Antibody recognition of a Maribacter fibronectin type-III domain

The target was a fibronectin type-III domain-containing protein from Maribacter sp. ACAM166, and the binder was an antibody Fv. All structures and changes in binding were predicted by computation, and none was confirmed by measurement. Residues are numbered sequentially along each chain, not by an antibody convention.

Target sequence: MNLVWKSEDFDNDIIGYNVYFGESTDPTLFETDVVETRFNGIAVNPGKTYYWNIVTKNSIGNESVSPIFTFTVG

Starting design: VH: QVQLVQSGAEVKKPGASVKVSCKASGYTFTDHNIHWVRQAPGQGLEWMGWIGARSGNTNYTQMFQGRVTMTRDTSISTAYMEVSRLRSDDTAVYYCARNLRTPRSFRTLDVWGKGTTVTVSS VL: QSALTQPPSASGSPGQSVTISCTGTSSDVVLGIYVSWYQQHPGKAPKLMIYEVSKRPSGVPDRFSGSKSGNTASLTVSGLQAEDEADYYCSSVTKDRKGVFGGGTKLTVL

Structure prediction before any mutation:
């Protein structure tokens, strides 16, 4: 499973992302120090529902939290 | 206790490849990234790249793009770094290190292996 | 080569304080909160001393402190001891989101 998101960097100060992912509706920290706006190769099980979101980090330590996204594997 | 144990010293000829291993213990291997940093004799630290232990996703610095491959085997908690087409200026100590895992940390290397000396000579 | 500039050497006598600077020297490095400092003794791996500009990991004595002003970060070692003689590296992140180390500073305790 590949996660893809959009991020606008108008101040040119975004340094990376933390990825939250899991089967809980409040997903837990999955991967840190992600630098691209995609995260590939997540193992998923058929029939399961997953929840995920992204925390964007900038150079001064501010964070922007995305909405929680969901999908179900067919 | 948290530990990264690297493979032993290597002597190689120009044009060969070297693969260094980094075995983790004392923590959940898949919760952290593994970074690779090298240090040529008498020189400073040089960041090579990193691998997400869970995902296998890699990011290489521009200087190493195309010559370096980073992999891992989660079943034995081990990361690997391979440099191909070795040159004499690849002679260095190669370190693995893991990132500090907090929501606010970024590119912070809290645990280091002892290093693997790779010597490239004809 | 390095977008972070450190003095190549620094020195002090036992009990004194020494400050090592780390300056972003290109448009590609604007120092923010993600500044770290590493100590390296000869023949040993680096050890994390400071992260997020001024935070100390557990086990690092409080005589090691960090600060930042503008595009220059500083490591201050107070109450200098013989075992503080080592190389010190700052690190940060470039605008293309790569990690970078400074060139290193050899600290000598006289």
């Amino acid at each position: 499973m590949n996660l893809v998101w959009k991020s606008e960097d108008f101040d040119n100060d975004i340094i990376g992302y933390n990825v939250y992912f899991g089967e809980s509706t409040d997903p837990t920290l999955f991967e840190t120090d992600v630098v691209e706006t995609r995260f590939n190769g997540i193992a998923v099980n058929p029939g399961k529902t997953y929840y995920w979101n992204i925390v964007t980090k900038n150079s001064i330590g501010n964070e922007s939290v995305s909405p929680i996204f969901t999908f179900t594997v067919g | 206790q948290v530990q990264l144990v690297q493979s032993g010293a290597e002597v190689k000829k120009p044009g060969a490849s070297v693969k260094v291993s980094c075995k983790a213990s004392g923590y959940t291997f898949t919760d952290h990234n593994i970074h690779w940093v090298r240090q040529a004799p008498g020189q400073g630290l040089e960041w090579m790249g990193w691998i997400g232990a869970r995902s296998g996703n890699t990011n290489y610095t521009q200087m190493f793009q195309g010559r370096v491959t980073m992999t891992r085997d989660t079943s034995i908690s081990t990361a690997y770094m391979e440099v191909s087409r070795l040159r004499s200026d690849d002679t260095a100590v190669y370190y693995c290190a893991r990132n500090l895992r907090t929501p606010r940390s970024f590119r912070t290397l809290d645990v280091w292996g002892k290093g693997t000396t790779v010597t490239v000579s004809s | 080569q390095s977008a972070l500039t450190q003095p190549p050497s620094a020195s002090g006598s036992p009990g004194q304080s020494v400050t090592i600077s780390c300056t972003g020297t290109s448009s590609d490095v604007v120092l923010g909160i993600y500044v770290s400092w590493y100590q390296q003794h000869p023949g040993k791996a680096p050890k994390l001393m400071i992260y997020e500009v001024s935070k100390r990991p557990s086990g690092v004595p409080d005589r090691f402190s960090g600060s930042k002003s503008g595009n220059t970060a500083s490591l201050t070692v107070s109450g200098l001891q013989a075992e503080d003689e080592a190389d010190y590296y700052c690190s940060s992140v470039t605008k293309d989101r790569k990690g970078v180390f400074g060139g290193g500073t050899k600290l000598t305790v006289l």

In the starting design, heavy CDR-H2 lay along the target loop from Leu29 to Val35 and reached target Phe39 and Asn40 on a strand. CDR-H3 spanned the site, hydrogen bonding to target Asn18, Leu29, Asp33, Lys57 and Gly61, while heavy Phe106 rested on target Ile15, Gly16 and Asp33. Light Ile33 met the target turn from Ser59 to Gly61, and light Tyr34, Val93 and Arg97 gathered around target Ile15. Each new design was made from, and compared with, the best so far, called the parent.

Design 1. Following heavy Ser55→Val, the antibody was predicted to bind more strongly. This CDR-H2 position packed against target Phe39 both before and after. A branched hydrocarbon probably suited the aromatic ring better than a small hydroxyl did. Heavy Pro103 also gained contact with target Leu29, although hydrogen bonds to the target backbone at Thr32 and Gly61 were lost. Val55 was carried forward.

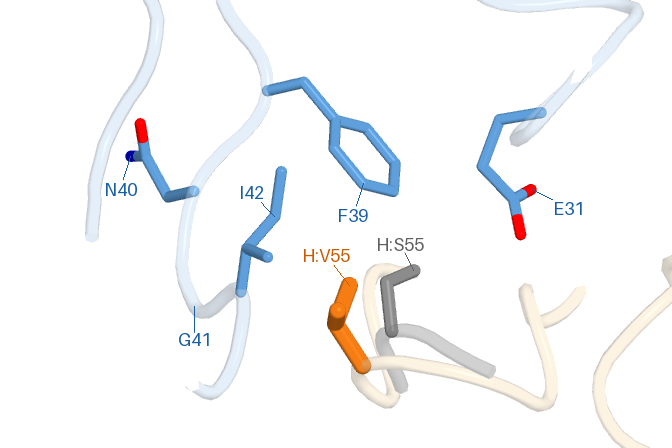
Heavy Ser55→Val beside target Phe39, Asn40 and Gly41, with the old side chain in gray, the new one in orange and target residues in blue. These views use one predicted model apiece and draw its polar contacts as dashes; only those that persist from model to model count as bonds in the text.

Design 2. The modeled complex suggested that heavy Arg54→Gly/Phe106→Arg greatly loosened binding. In the parent, Arg54 of CDR-H2 hydrogen bonded to the backbone of target Phe30 and paired with target Glu31, while Phe106 of CDR-H3 covered target Ile15 and Gly16. The variant had no reliable placement. Removing one side chain and putting a charge on a largely nonpolar patch could each have done harm, and the parent was retained.

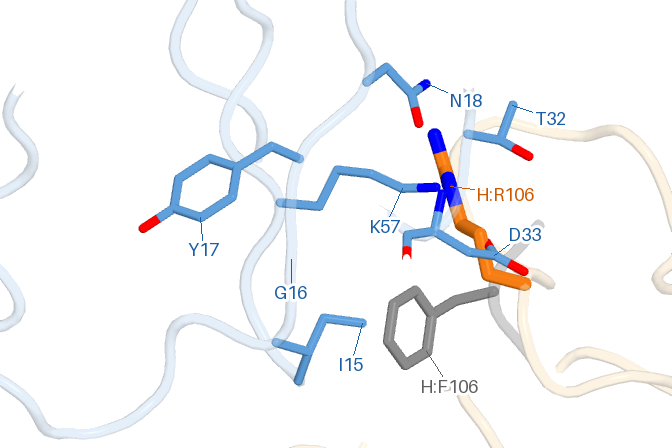
Heavy Phe106→Arg laid onto the parent's pose, near target Ile15, Gly16 and Asp33.

Design 3. Set against the parent, heavy Phe106→Arg/light Ile33→Leu/light Tyr34→Gln was predicted to be far worse, and it was dropped. The two CDR-L1 residues had covered target Ile15 and the Ser59 to Gly61 turn, and the mutations took away both aromatic rings that lay on Ile15. That loss was a plausible cause, but the model could not settle on a bound arrangement in which to check it.

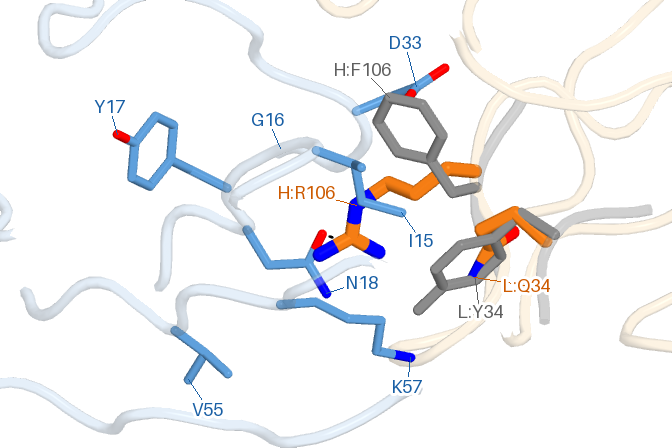
Heavy Phe106→Arg and light Tyr34→Gln, with target Ile15, Gly16, Asp33 and Lys57.

Design 4. For heavy Ser105→Lys/light Ile33→Phe, the computation gave much weaker binding and no dependable pose. Heavy Ser105 of CDR-H3 had begun the run with a backbone hydrogen bond to target Lys57, so a lysine there may have brought like charges together. Light Ile33 had packed on target Ile60 and Gly61. The effect of the ring could not be separated from that of the charge, and neither was kept.

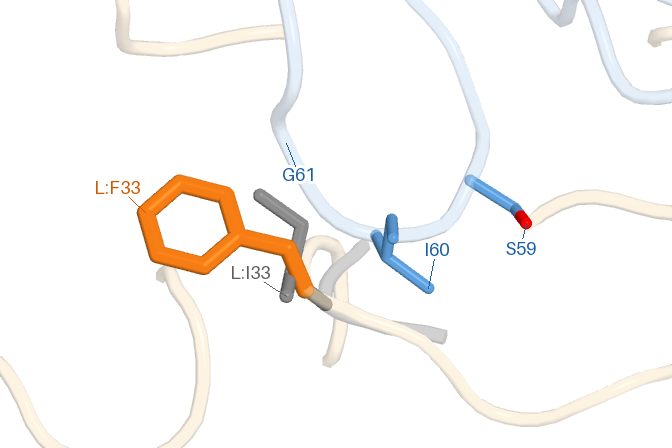
Light Ile33→Phe beside target Ser59, Ile60 and Gly61.

Design 5. Introducing heavy Gly52→Ser brought a predicted improvement in binding. Glycine at this CDR-H2 position had made no steady contact, whereas serine hydrogen bonded to target Glu31. The gain likely came from placing a donor within reach of the carboxylate. Heavy Arg104 also recovered its bond to the backbone of target Gly61. This design became the parent.

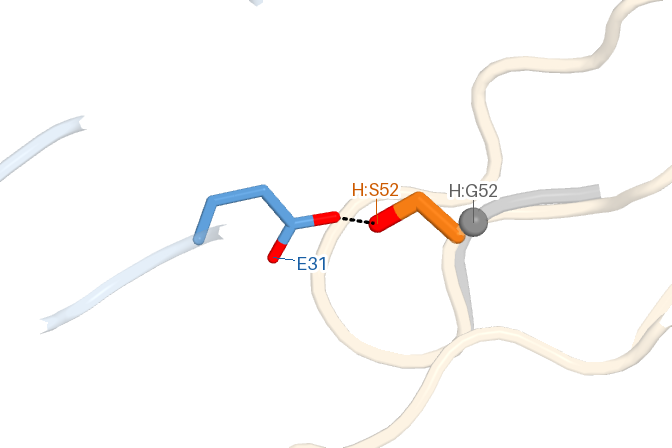
Heavy Gly52→Ser next to target Glu31.

Design 6. After heavy Arg54→Ile, the antibody was expected to bind far more weakly. Isoleucine still packed on target Phe30, but it could make neither the hydrogen bond to that residue's backbone nor the salt bridge with target Glu31. Light Arg97 also lost its salt bridge with target Asp9, and new bonds from heavy Asn33 and Asn99 did not compensate. Nonpolar contact alone appeared insufficient here, and Arg54 stayed.

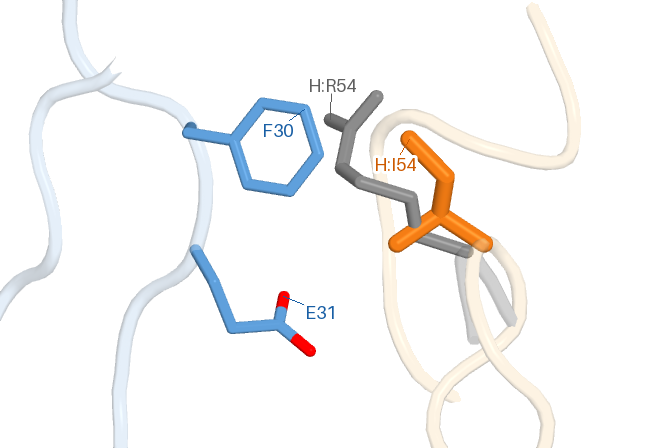
Heavy Arg54→Ile against target Phe30 and Glu31.

Design 7. Modeling indicated that heavy Asn99→Ser/heavy Arg107→Lys/light Ile33→Val loosened binding sharply. In CDR-H3, Ser99 kept the hydrogen bond to target Asp33, and Lys107 kept a backbone bond to it but lost arginine's salt bridge. Light Val33 preserved the contacts of isoleucine. The missing salt bridge, and a lost bond from heavy Arg101 to the backbone of target Phe30, may have mattered, though no single mutation could be blamed. The parent was unchanged.

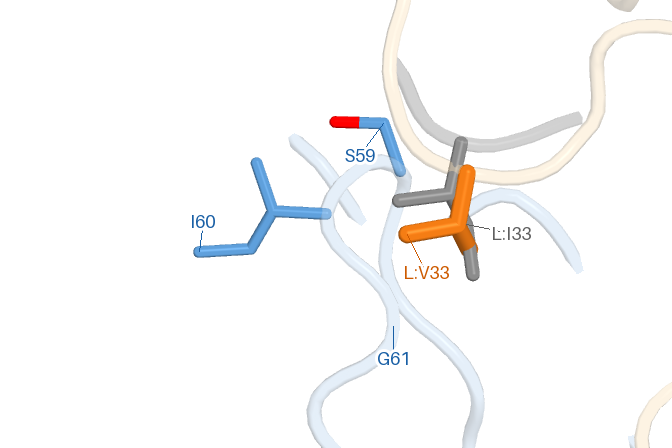
Light Ile33→Val at target Ser59, Ile60 and Gly61.

Design 8. Compared with the parent, heavy Asn33→Gln/heavy Ser52→Arg/light Gly32→Asp was predicted to bind better. Where serine had only hydrogen bonded to target Glu31, heavy Arg52 formed a salt bridge with it, bonded to the backbone of target Thr32 and Asp33, and packed on target Val34 and Phe39. Such a long, cationic donor seemed well matched to the acidic loop. Heavy Gln33 in CDR-H1, like the asparagine, only grazed the target, while light Asp32 in CDR-L1 gained contact with target Ser59 and Ile60. The credit could not be divided, and all three were carried forward.

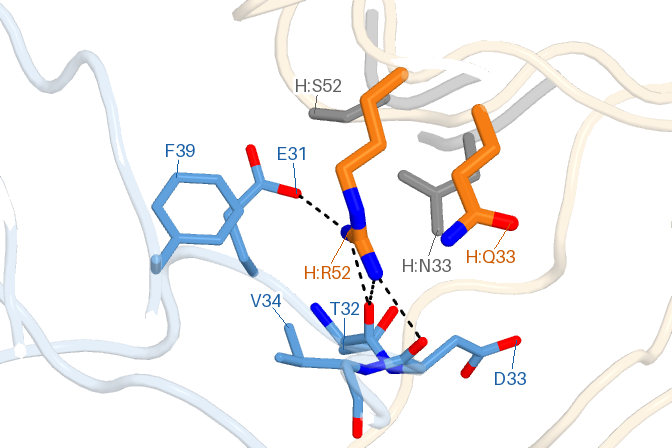
Heavy Ser52→Arg and Asn33→Gln along target Glu31, Thr32, Asp33, Val34 and Phe39.

Design 9. The computed result for heavy Arg52→Ser/light Ile33→Tyr was essentially unaltered binding. Heavy Ser52 gave up arginine's network for a hydrogen bond to target Glu31, while heavy Gln33 picked up the backbone of target Asp33. Light Tyr33 packed on target Ile60 and Gly61, as isoleucine had. A loss at one site may have been offset at the other, although the contacts did not establish this. The parent was retained.

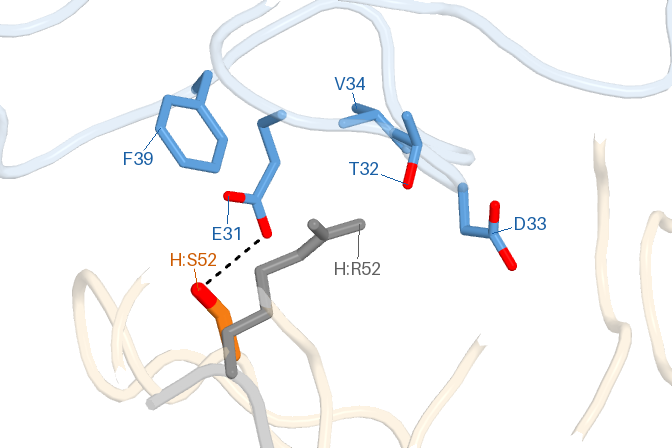
Heavy Arg52→Ser, with target Glu31, Thr32, Asp33, Val34 and Phe39.

Design 10. With heavy Arg52→Ser/Phe106→Leu came a predicted decline in binding. Serine again held only target Glu31. Leucine remained on target Ile15 and Asp33 but did not reach target Val35, which the phenyl ring had touched. Both shorter side chains covered less of the target, so either could have contributed, and neither was adopted.

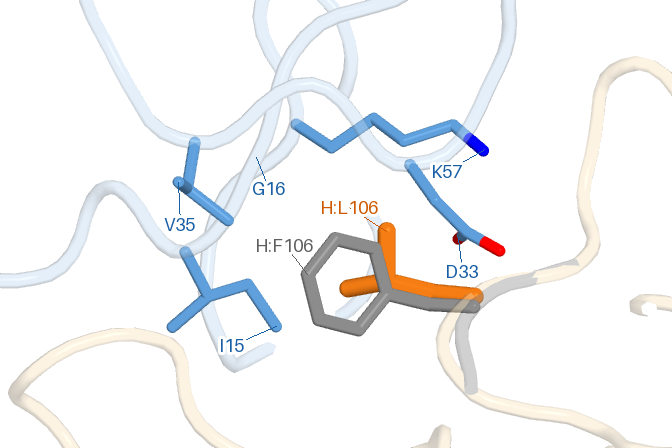
Heavy Phe106→Leu among target Ile15, Gly16, Asp33 and Val35.

Design 11. Following light Asp32→Gly/Ile33→Tyr, the antibody was predicted to bind more strongly. Glycine gave up the packing on target Ser59 and Ile60, but Tyr33 lay on target Ile60 and Gly61 and restored a backbone-to-backbone hydrogen bond with Ser59 that the parent lacked. Heavy Arg104 also gained contact with target Glu63, and heavy Phe106 with target Gly16. A flat ring may have fitted the turn well, and glycine may have let CDR-L1 settle against it. The pair passed together into the new parent.

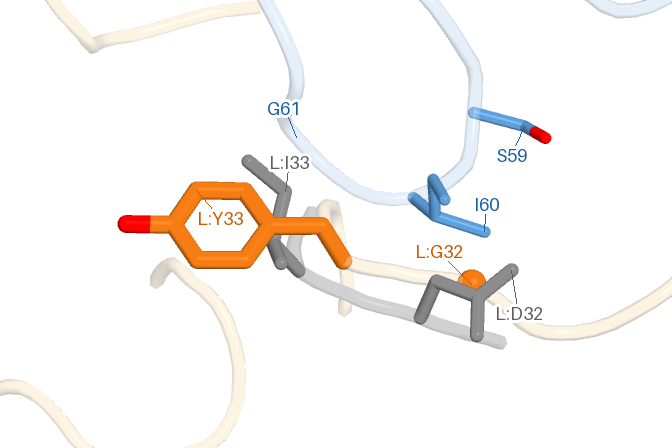
Light Asp32→Gly and Ile33→Tyr at target Ser59, Ile60 and Gly61.

Design 12. The modeled complex suggested that heavy Phe106→Glu severely weakened binding. Glutamate formed a salt bridge with target Lys57, but it lost contact with target Gly16 and Val35 and put a negative charge close to target Asp33. Repulsion and poorer nonpolar packing apparently outweighed the new ion pair, in keeping with the poor predictions for the designs carrying arginine here. Phe106 was kept.

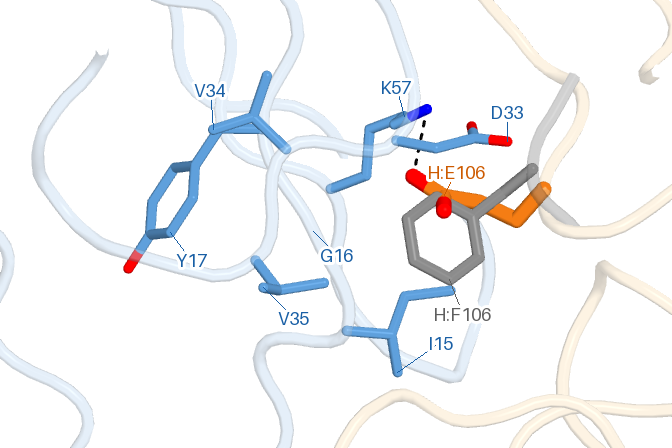
Heavy Phe106→Glu near target Ile15, Asp33, Val35 and Lys57.

Design 13. Relative to the parent, heavy Asn99→Gln/light Gly32→Gln/light Tyr34→Arg was predicted to be much worse. Both glutamines added contacts, heavy Gln99 with target Asp33 and light Gln32 with target Ile60 and Gly61. Light Arg34 kept tyrosine's contact with target Ile15 but not with Gly61. Meanwhile heavy Pro103 lost its bond to target Lys57, and heavy Arg107 its salt bridge with target Asp33. The local gains may have come at the cost of the CDR-H3 fit, and the design was set aside.

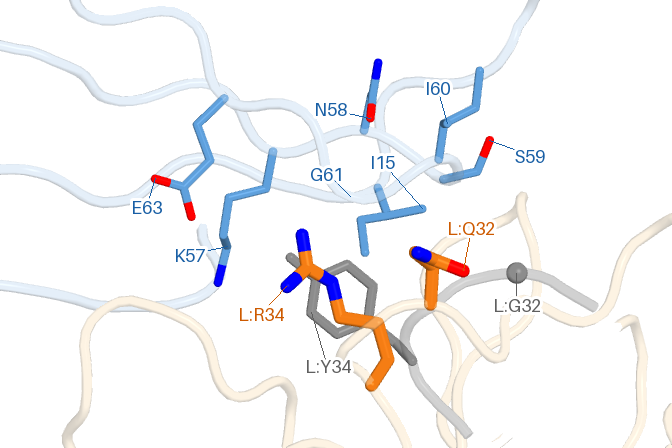
Light Tyr34→Arg and Gly32→Gln, with target Ile15, Lys57, Ser59, Ile60 and Gly61.

Design 14. For heavy Arg52→Asn, weaker binding was computed. Asparagine hydrogen bonded to target Glu31, much as serine had, but lost the salt bridge, the bonds to the backbone of target Thr32 and Asp33, and the packing on target Phe39. Made alone, this mutation indicated that arginine's reach and charge were worth more than a short neutral donor. The parent stood.

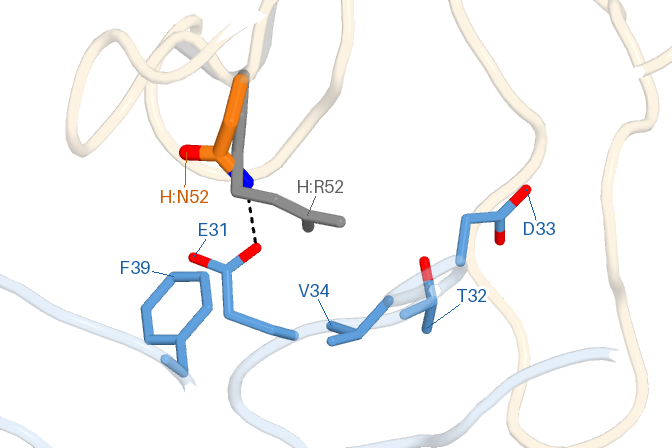
Heavy Arg52→Asn facing target Glu31, Thr32, Asp33 and Phe39.

Design 15. Introducing heavy Arg52→Phe produced a steep predicted decline, and the complex could not be modeled with confidence. A phenyl ring offered nothing to the Glu31 carboxylate or the backbone groups that arginine had engaged on the target. Even with target Phe39 nearby, the position seemed to call for a hydrogen-bond donor rather than bulk. Arg52 remained.

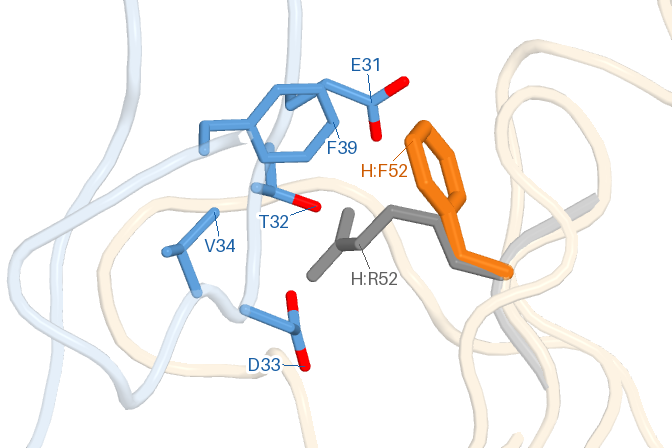
Heavy Arg52→Phe laid onto the parent's pose, near target Glu31, Thr32, Asp33 and Phe39.

Design 16. After heavy Leu100→Ser/Pro103→Asp, the antibody was expected to bind far more weakly, and its position on the target was uncertain. Leu100 had only brushed the target, whereas Pro103 had packed on target Leu29 and bonded through its backbone to target Asn18 and Lys57. Both residues may have helped to shape CDR-H3, and aspartate would also have added charge beside a nonpolar contact. Neither mutation was kept.

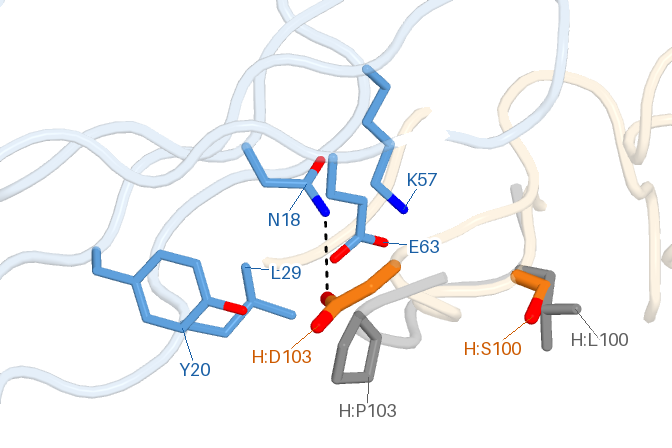
Heavy Pro103→Asp and Leu100→Ser, with target Asn18, Tyr20, Leu29 and Lys57.

Design 17. Modeling indicated that heavy Gln33→Ala/heavy Asn99→Glu/light Tyr33→Val greatly loosened binding, leaving no trustworthy pose. Alanine could not repeat glutamine's bond to the backbone of target Asp33. Glutamate replaced a partner of target Thr32 with a negative charge facing an acidic loop, and valine offered less surface to target Ile60 and Gly61. Any of these could have been responsible, and the parent was retained.

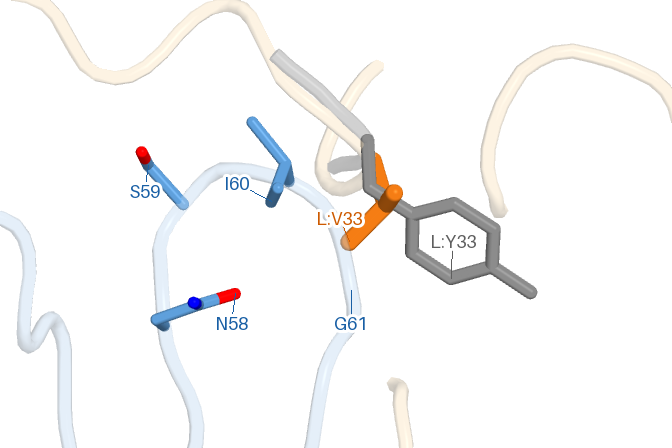
Light Tyr33→Val laid onto the parent's pose, at target Asn58, Ser59, Ile60 and Gly61.

The best design overall was design 11, which differed from the start by heavy Asn33→Gln/Gly52→Arg/Ser55→Val and light Ile33→Tyr. Its interface was modeled with confidence, and it was predicted to bind far better than the starting design.

Final design: VH: QVQLVQSGAEVKKPGASVKVSCKASGYTFTDHQIHWVRQAPGQGLEWMGWIRARVGNTNYTQMFQGRVTMTRDTSISTAYMEVSRLRSDDTAVYYCARNLRTPRSFRTLDVWGKGTTVTVSS VL: QSALTQPPSASGSPGQSVTISCTGTSSDVVLGYYVSWYQQHPGKAPKLMIYEVSKRPSGVPDRFSGSKSGNTASLTVSGLQAEDEADYYCSSVTKDRKGVFGGGTKLTVL

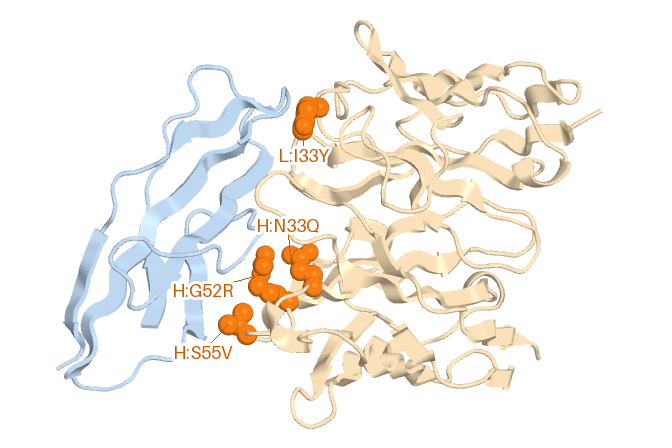
The whole final complex, with the target in pale blue, the binder in pale orange and side chains that differ from the start as orange spheres.

Along the target's acidic loop, the predictions favored long, positively charged donors: heavy Arg52 and Arg54, which paired with target Glu31 and bonded to the neighboring backbone. Heavy Arg107 paired with target Asp33, and heavy Gln33 and Asn99 supplied neutral bonds, though these three were never varied alone. The nonpolar patches favored heavy Val55 against target Phe39 and heavy Phe106 over target Ile15, Gly16 and Val35. With less certainty, the predictions supported light Tyr34 on target Ile15, light Gly32 and Tyr33 at the Ser59 to Gly61 turn, and heavy Pro103 beside target Leu29. They argued against purely hydrophobic side chains at heavy 52 and 54, against charge at heavy 106, and against acidic residues near target Asp33, even when these gained a salt bridge elsewhere.